A binder at this site faces two kinds of chemistry: a β-strand whose backbone offers hydrogen bonds, and neighbouring helices and loops that mix greasy side chains with charged ones. It must cover the greasy surface without stranding polar groups away from water. The target is a chalcone isomerase domain-containing protein from Pseudoalteromonas, possibly just one domain of it.

Target sequence: MYKRQGNYSAGTHPIKFKLTYLRDFEAKEIVKATNEQWEHLGKKGLADKYDSKLLSIWPDIKKGDSLTLITNEQGMSTFYHNDEKIGEINEPQFSSDFLAIWLDKKTSEPKLRKQLLGN

Starting sequence of the 70-residue minibinder: RERLGPFFVRDDDGDTVAAAIATLELDGVRRSMVAAFRKKNGPPRYVVARLDENGNPRVFDVTEAEYEAV

Predicted starting complex, target first:
Amino acid sequence: MYKRQGNYSAGTHPIKFKLTYLRDFEAKEIVKATNEQWEHLGKKGLADKYDSKLLSIWPDIKKGDSLTLITNEQGMSTFYHNDEKIGEINEPQFSSDFLAIWLDKKTSEPKLRKQLLGN
Amino acid sequence: RERLGPFFVRDDDGDTVAAAIATLELDGVRRSMVAAFRKKNGPPRYVVARLDENGNPRVFDVTEAEYEAV
Repeated sequence: MYKRQGNYSAGTHPIKFKLTYLRDFEAKEIVKATNEQWEHLGKKGLADKYDSKLLSIWPDIKKGDSLTLITNEQGMSTFYHNDEKIGEINEPQFSSDFLAIWLDKKTSEPKLRKQLLGN
Repeated sequence: RERLGPFFVRDDDGDTVAAAIATLELDGVRRSMVAAFRKKNGPPRYVVARLDENGNPRVFDVTEAEYEAV
């Protein structure tokens, strides 16, 4: 039996991570949800560090739209809205902290994390 | 009210519903999540959200057994 890819850790790159939305969201709602999940993970000070940048990059979302993060081998982040590049965050700690919301063992949804990682 | 994760929000009736469907591509392997949730307002309903073969989100009413099998 082949083992699943299961050993994700912070700093694993490259990664493509896509969120396909099921309703409309304002960008500020997505930033608020992101900060709430960082608080859940015990990650402090990230709102002060990233909120202005995220609000500058992220558009308001319509139902059916996607927001995609692609990281390069150095962990630098490029965001896409649908298929259009909308910005970069060239701090490898950002992609690790952002992806932790879904992929850290302490995620608020551990069953869905296991599905994404194949565990 | 219970705090929801990044995959779920509450709708106007206070039920938990999927907000987004995540897809992860890592080491050449692509996986999309299947979100299963139970709607509690009104008669009980079991719901699954996933992407179809074209990458479009689909939401289905399912049986309780199908919900539990996710």

Binder residues 19 to 25 pair with the target strand from Lys16 to Leu22, while a loop near the binder's N-terminus lies against the target's Trp102. All structures and binding effects here come from calculation, with none measured. Each design mutates the incumbent, the best binder so far.

## Design 1: loop and pairing strand

Phe7Asn + Thr23Ser outperforms the starting design in silico. In the binder's loop, Phe7 rests against the target's Trp102, Glu109 and Leu112; Asn7 trades that packing for a hydrogen bond to Trp102. Ser23 keeps the backbone pairing with the target's Lys18. A small amide may suit this partly polar spot better than a ring, though the mutations are not separated. Both carry forward.

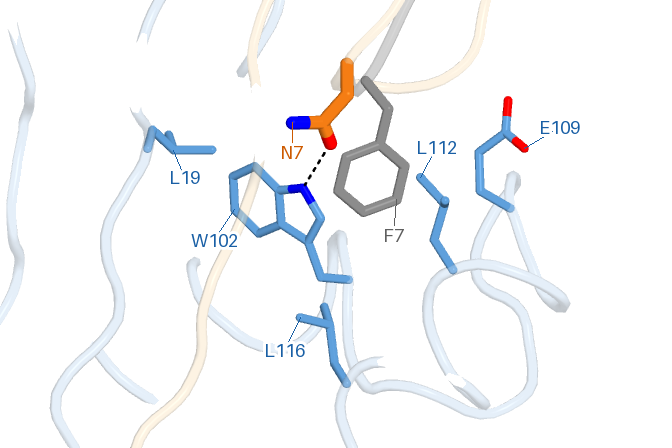
Phe7Asn near the target's Trp102, Glu109 and Leu112, with the old side chain gray, the new one orange and target residues blue. Dashes in these pictures mark polar contacts in a single prediction; the text follows the consensus of the predictions, so the two can differ.

## Design 2: positions 5, 7 and 27

The predicted effect of Gly5Ser + Asn7Phe + Asp27Asn is negative. Phe7 reaches a largely hydrophobic target patch including Leu19, Ile30, Ile101 and Trp102, but the loop rearranges: binder Leu4 loses its backbone hydrogen bond to the target's Gln37. Ser5 only grazes the target, and residue 27 makes no lasting contact. The extra packing may not repay the loop's displacement.

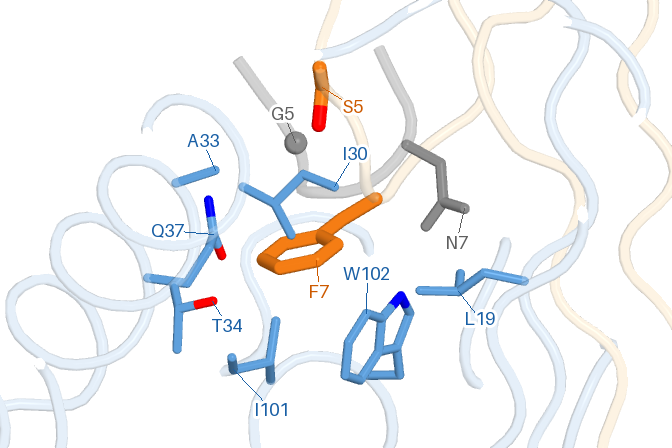
Asn7Phe and Gly5Ser, with the target's Leu19, Ile30, Gln37, Ile101 and Trp102.

## Design 3: around two strands

Ser23Thr + Val29Asn + Val34Ile is a poorer predicted binder than the incumbent. Binder residues 23 and 34 keep their backbone hydrogen bonds to the target's Lys18 and Gln115, respectively, and residue 29 has no stable contact before or after. The contacts do not explain the loss.

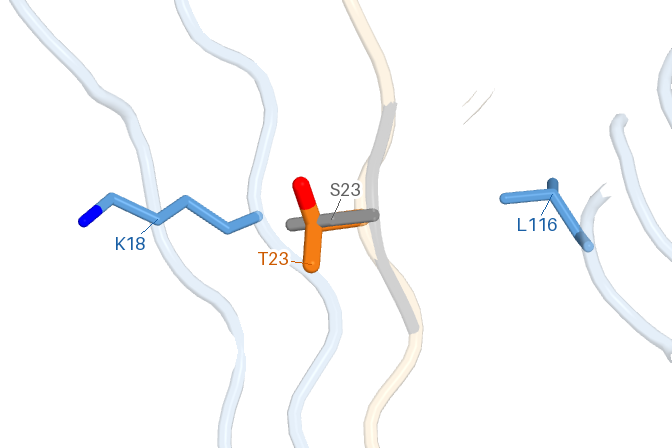
Ser23Thr beside the target's Lys18 and Leu116.

## Design 4: positions 5, 18 and 31

Gly5Ala + Ala18Asp + Arg31Ile underperforms badly in silico. The binder's Arg31 lies along the target's Leu116, Leu117 and Gly118, whereas Ile31 only brushes that region. Arginine's long hydrocarbon stem plausibly supplies reach that isoleucine lacks. Binder Ala5 loses glycine's faint contacts, Leu4 lets go of the target's Gln37, and Asp18 remains peripheral, so the damage may be shared.

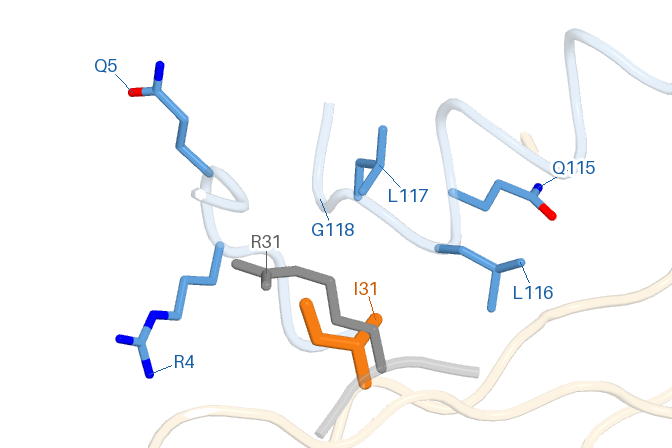
Arg31Ile with the target's Gln115, Leu116, Leu117 and Gly118.

## Design 5: two aromatics and an alanine

For Arg1Tyr + Leu26His + Val34Ala, the predicted effect is strongly negative. Binder Tyr1 gains contacts with the target's Phe25 and Glu29, His26 meets the same target Tyr8, Thr12 and Ile15 as leucine did, and Ala34 retains its backbone bond. However, binder Leu4 and Leu24 release the target's Gln37 and Leu116, respectively. A polar imidazole may suit this mostly greasy patch poorly.

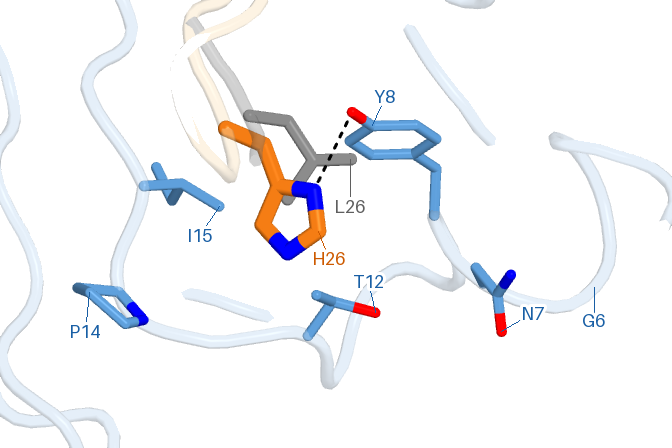
Leu26His among the target's Tyr8, Thr12 and Ile15.

## Design 6: two positive charges

Pro6Lys + Ala22Arg is a far poorer predicted binder, and the model cannot place it reliably on the target. In the incumbent, Pro6 nestles against the target's Gln37, Ile101, Trp102 and Glu109, while Ala22 faces its Phe17 and Leu116. Long, charged side chains probably fit badly in such close quarters, and losing proline may loosen the loop. Either could be responsible.

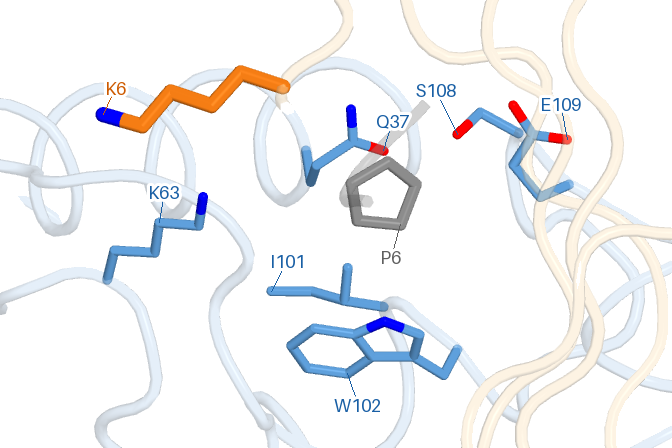
Pro6Lys laid onto the incumbent's pose, near the target's Gln37, Ile101, Trp102 and Glu109.

## Design 7: three branched side chains

Leu26Val + Val34Ile + Ala35Val outperforms the incumbent in silico. Val26 keeps the target's Tyr8 and Ile15 and exchanges Thr12 for Gly6. Binder Leu24 shifts from the target's Leu103 and Leu116 toward Tyr8, and Val29 now meets target Gly6. Ile34 preserves its backbone bond, while Val35 just reaches the target's Leu112. Valine favors strands and may improve the fit, but the credit belongs to the set. All three are kept.

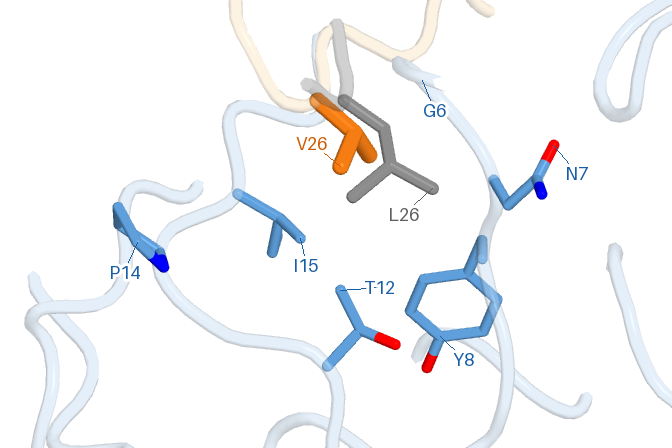
Leu26Val with the target's Gly6, Tyr8, Thr12 and Ile15.

## Design 8: positions 5, 23 and 26

Gly5Ser + Ser23Thr + Val26Arg has a negative predicted effect. Arg26 hydrogen-bonds to the backbone of the target's Asn7 and still touches Ile15, but gives up valine's packing on Gly6 and Tyr8. Ser5 bonds to the target's Glu109, as the glycine backbone already did, while binder Pro6 loses that residue. Thr23 pairs as before. The new polar contacts seemingly fail to replace the lost packing.

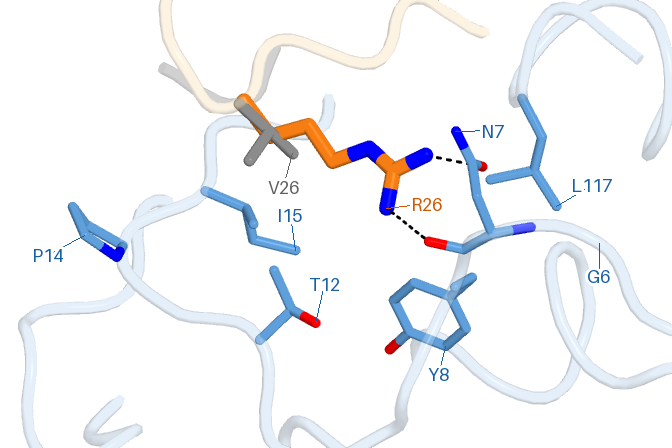
Val26Arg near the target's Gly6, Asn7, Tyr8 and Ile15.

## Design 9: positions 3 and 19

With Arg3Gln + Ala19Glu, the design is a much poorer predicted binder. Gln3 gains a hydrogen bond to the target's His40, and Glu19 adds a salt bridge to its Arg23 while keeping alanine's contacts. Binder Val9, however, comes off the target's Phe25. Exposed polar pairs often earn little because water competes for them, though these changes do not clearly explain so large a drop.

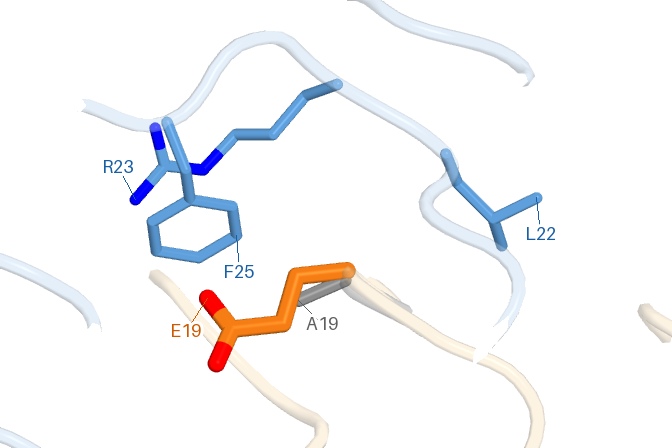
Ala19Glu beside the target's Leu22, Arg23 and Phe25.

## Design 10: a ring and an acid

Asn7Phe + Ser23Asp underperforms by a wide margin in silico. Phe7 replaces the hydrogen bond with packing on the target's Gln37, Ile101 and Trp102. Binder Pro6 loses the target's Ile101 and Glu109, and Leu4 loses its backbone bond. Asp23 stays paired with the target's Lys18 but forms no salt bridge. Aspartate's weak preference for strands may compound the disturbed loop.

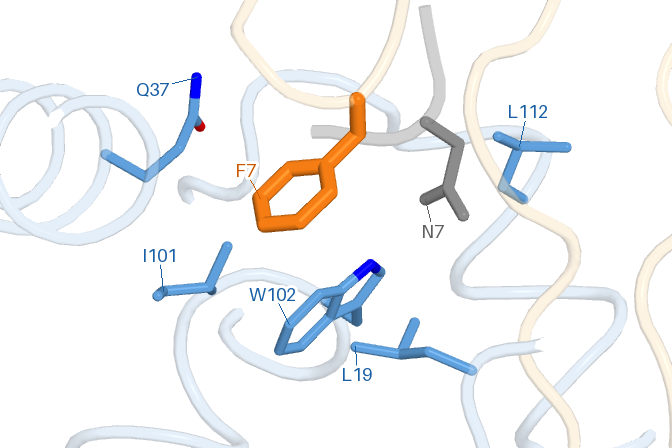
Asn7Phe with the target's Gln37, Ile101 and Trp102.

## Design 11: three nonpolar replacements

The predicted effect is negative for Asn7Phe + Ile21Val + Val35Ala. Phe7 returns to its original target partners, Trp102, Glu109 and Leu112, without asparagine's hydrogen bond. Val21 and Ala35 match their predecessors' contacts. Once more binder Leu4 releases the target's Gln37, suggesting that the ring unsettles the loop wherever it lands.

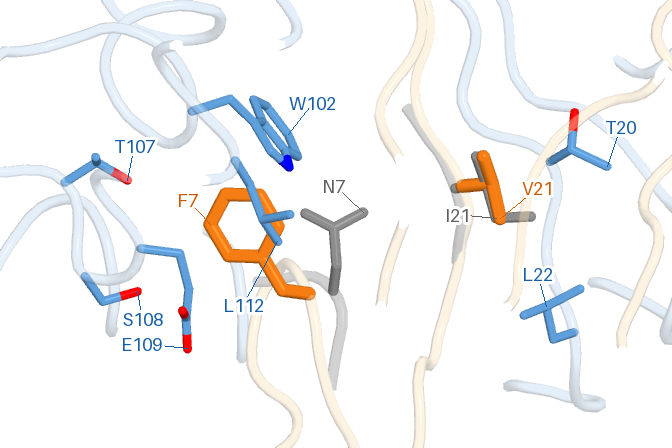
Asn7Phe and Ile21Val, with the target's Thr20, Leu22, Trp102, Glu109 and Leu112.

## Design 12: positions 21, 47 and 55

Ile21Val + Val47Arg + Gly55Asp is a better predicted binder. Asp55 forms a salt bridge with the target's Lys18, where glycine had no lasting contact. Val21 keeps its backbone pairing with the target's Thr20 but stops packing on Leu22, and residue 47 stays out of the interface. Binder Asn7 and Val35 also settle against the target's Leu112. The salt bridge is a plausible but unisolated cause, and all three mutations enter the incumbent.

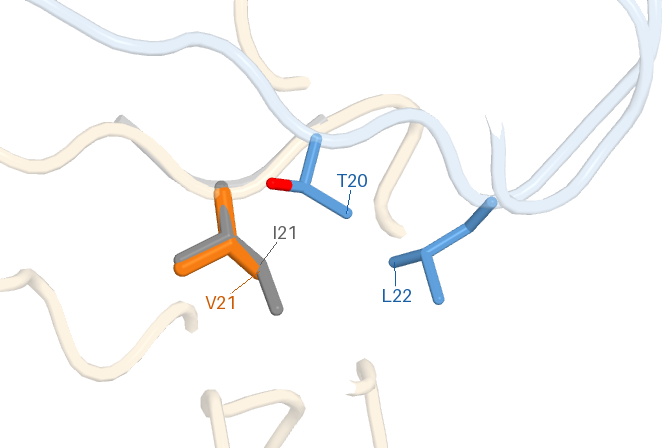
Ile21Val beside the target's Thr20 and Leu22.

## Design 13: three polar replacements

In silico, Gly5Lys + Val26Ser + Arg31Gln underperforms. Lys5 makes a salt bridge to the target's Glu109, but binder Asn7 loses its backbone bond and packing there. Ser26 only skims the target's Ile15 and leaves Gly6 and Tyr8. Gln31 loses arginine's contact with the target's Leu117 and its hydrogen bond to the Gly6 backbone. One new ion pair apparently cannot offset these losses.

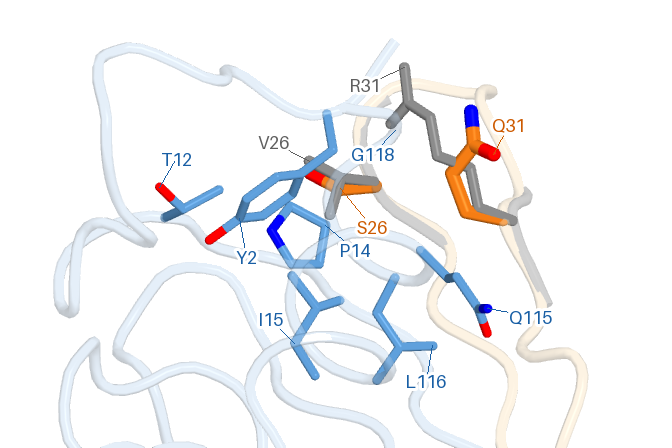
Arg31Gln and Val26Ser, with the target's Thr12, Ile15, Leu116 and Gly118.

## Design 14: two amides

Gly5Asn + Val35Gln gives a poorer predicted binder. Asn5 hydrogen-bonds to the target's Glu109, while binder Pro6 and Asn7 both lose their hold on it. As with serine and lysine, a side chain here may compete with its own neighbours. Gln35 still touches the target's Leu112, though an amide is a less natural partner for leucine than valine is.

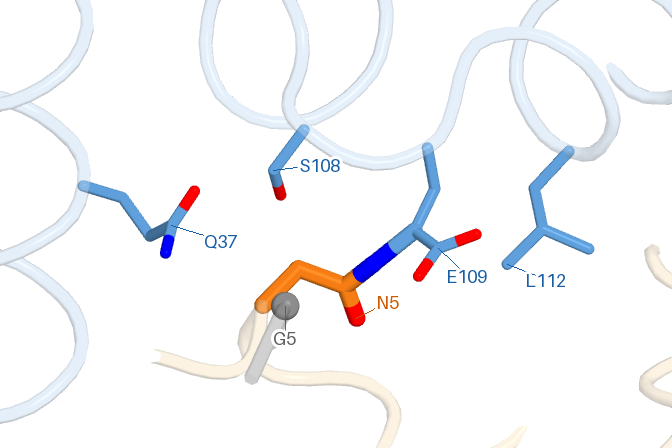
Gly5Asn near the target's Gln37, Ser108 and Glu109.

## Design 15: positions 7, 29 and 31

Asn7Phe + Val29Tyr + Arg31Gln has a large negative predicted effect. Phe7 packs on the target's Leu19 and Trp102 but forfeits both of asparagine's hydrogen bonds, and binder Leu4 and Pro6 lose contacts too. Tyr29 meets the same target Gln5 and Gly6 as valine. Gln31 again misses the target's Gly6 and Leu117. Weakening two separate anchors probably explains the size of the loss.

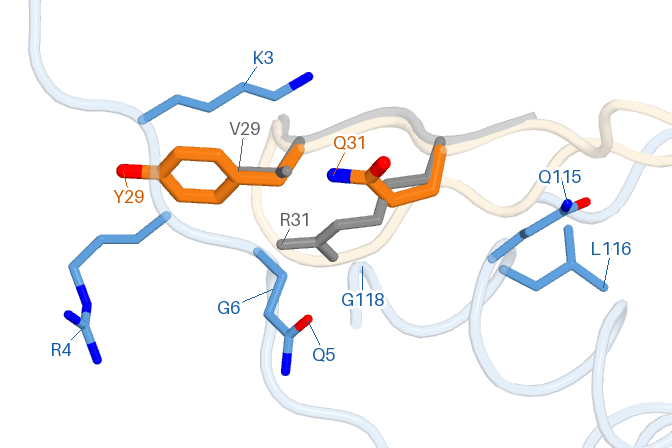
Arg31Gln and Val29Tyr, with the target's Gln5, Gly6, Leu116 and Gly118.

## Design 16: three charged side chains

The predicted effect of Arg1Lys + Ser23Lys + Ile34Glu is about neutral, so the incumbent stays. Residue 1 remains free of the target, and Lys23 and Glu34 keep their backbone bonds to its Lys18 and Gln115. Binder Asn7 loses the target's Glu109 and Phe8 its Leu112, while Val70 gains a backbone bond to target Lys111. Positions that bond through the backbone can apparently accept quite different side chains.

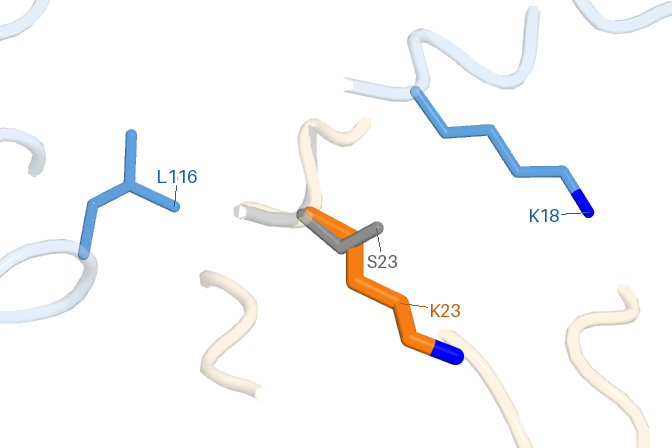
Ser23Lys beside the target's Lys18 and Leu116.

## What this target wants

Design 12 is the best overall and a far better predicted binder than the start, with a confidently modelled interface. It carries Phe7Asn + Ile21Val + Thr23Ser + Leu26Val + Val34Ile + Ala35Val + Val47Arg + Gly55Asp.

Final sequence: RERLGPNFVRDDDGDTVAAAVASLEVDGVRRSMIVAFRKKNGPPRYRVARLDENDNPRVFDVTEAEYEAV

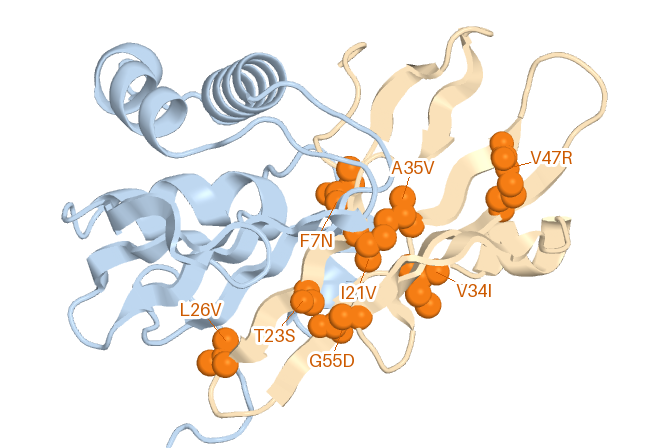
The whole final complex, with the target pale blue, the binder pale orange and side chains that differ from the start as orange spheres.

The predictions favor a binder strand paired through the backbone of positions 19, 21, 23 and 25 with the target's Leu22, Thr20, Lys18 and Lys16. Along it, they favor small Ala22 against the target's Phe17 and Leu116, nonpolar Leu24 beside it, and compact Val26 on the target's Tyr8 and Ile15. In the loop, the preferred pattern is Gly5, Pro6 and Asn7: no side chain, a rigid ring, then a small amide bonding to the target's Trp102. Binder Arg31 supplies length and a hydrogen bond, Met33 and Val35 cover the target's Leu112, and Asp55 complements its Lys18.

Because mutations came in groups, these preferences are inferences. The predictions argue against phenylalanine at binder position 7, side chains at 5, long charged residues at 6 and 22, polar residues at 26, and shortening Arg31. They also discourage adding a hydrogen bond or salt bridge at the expense of existing packing.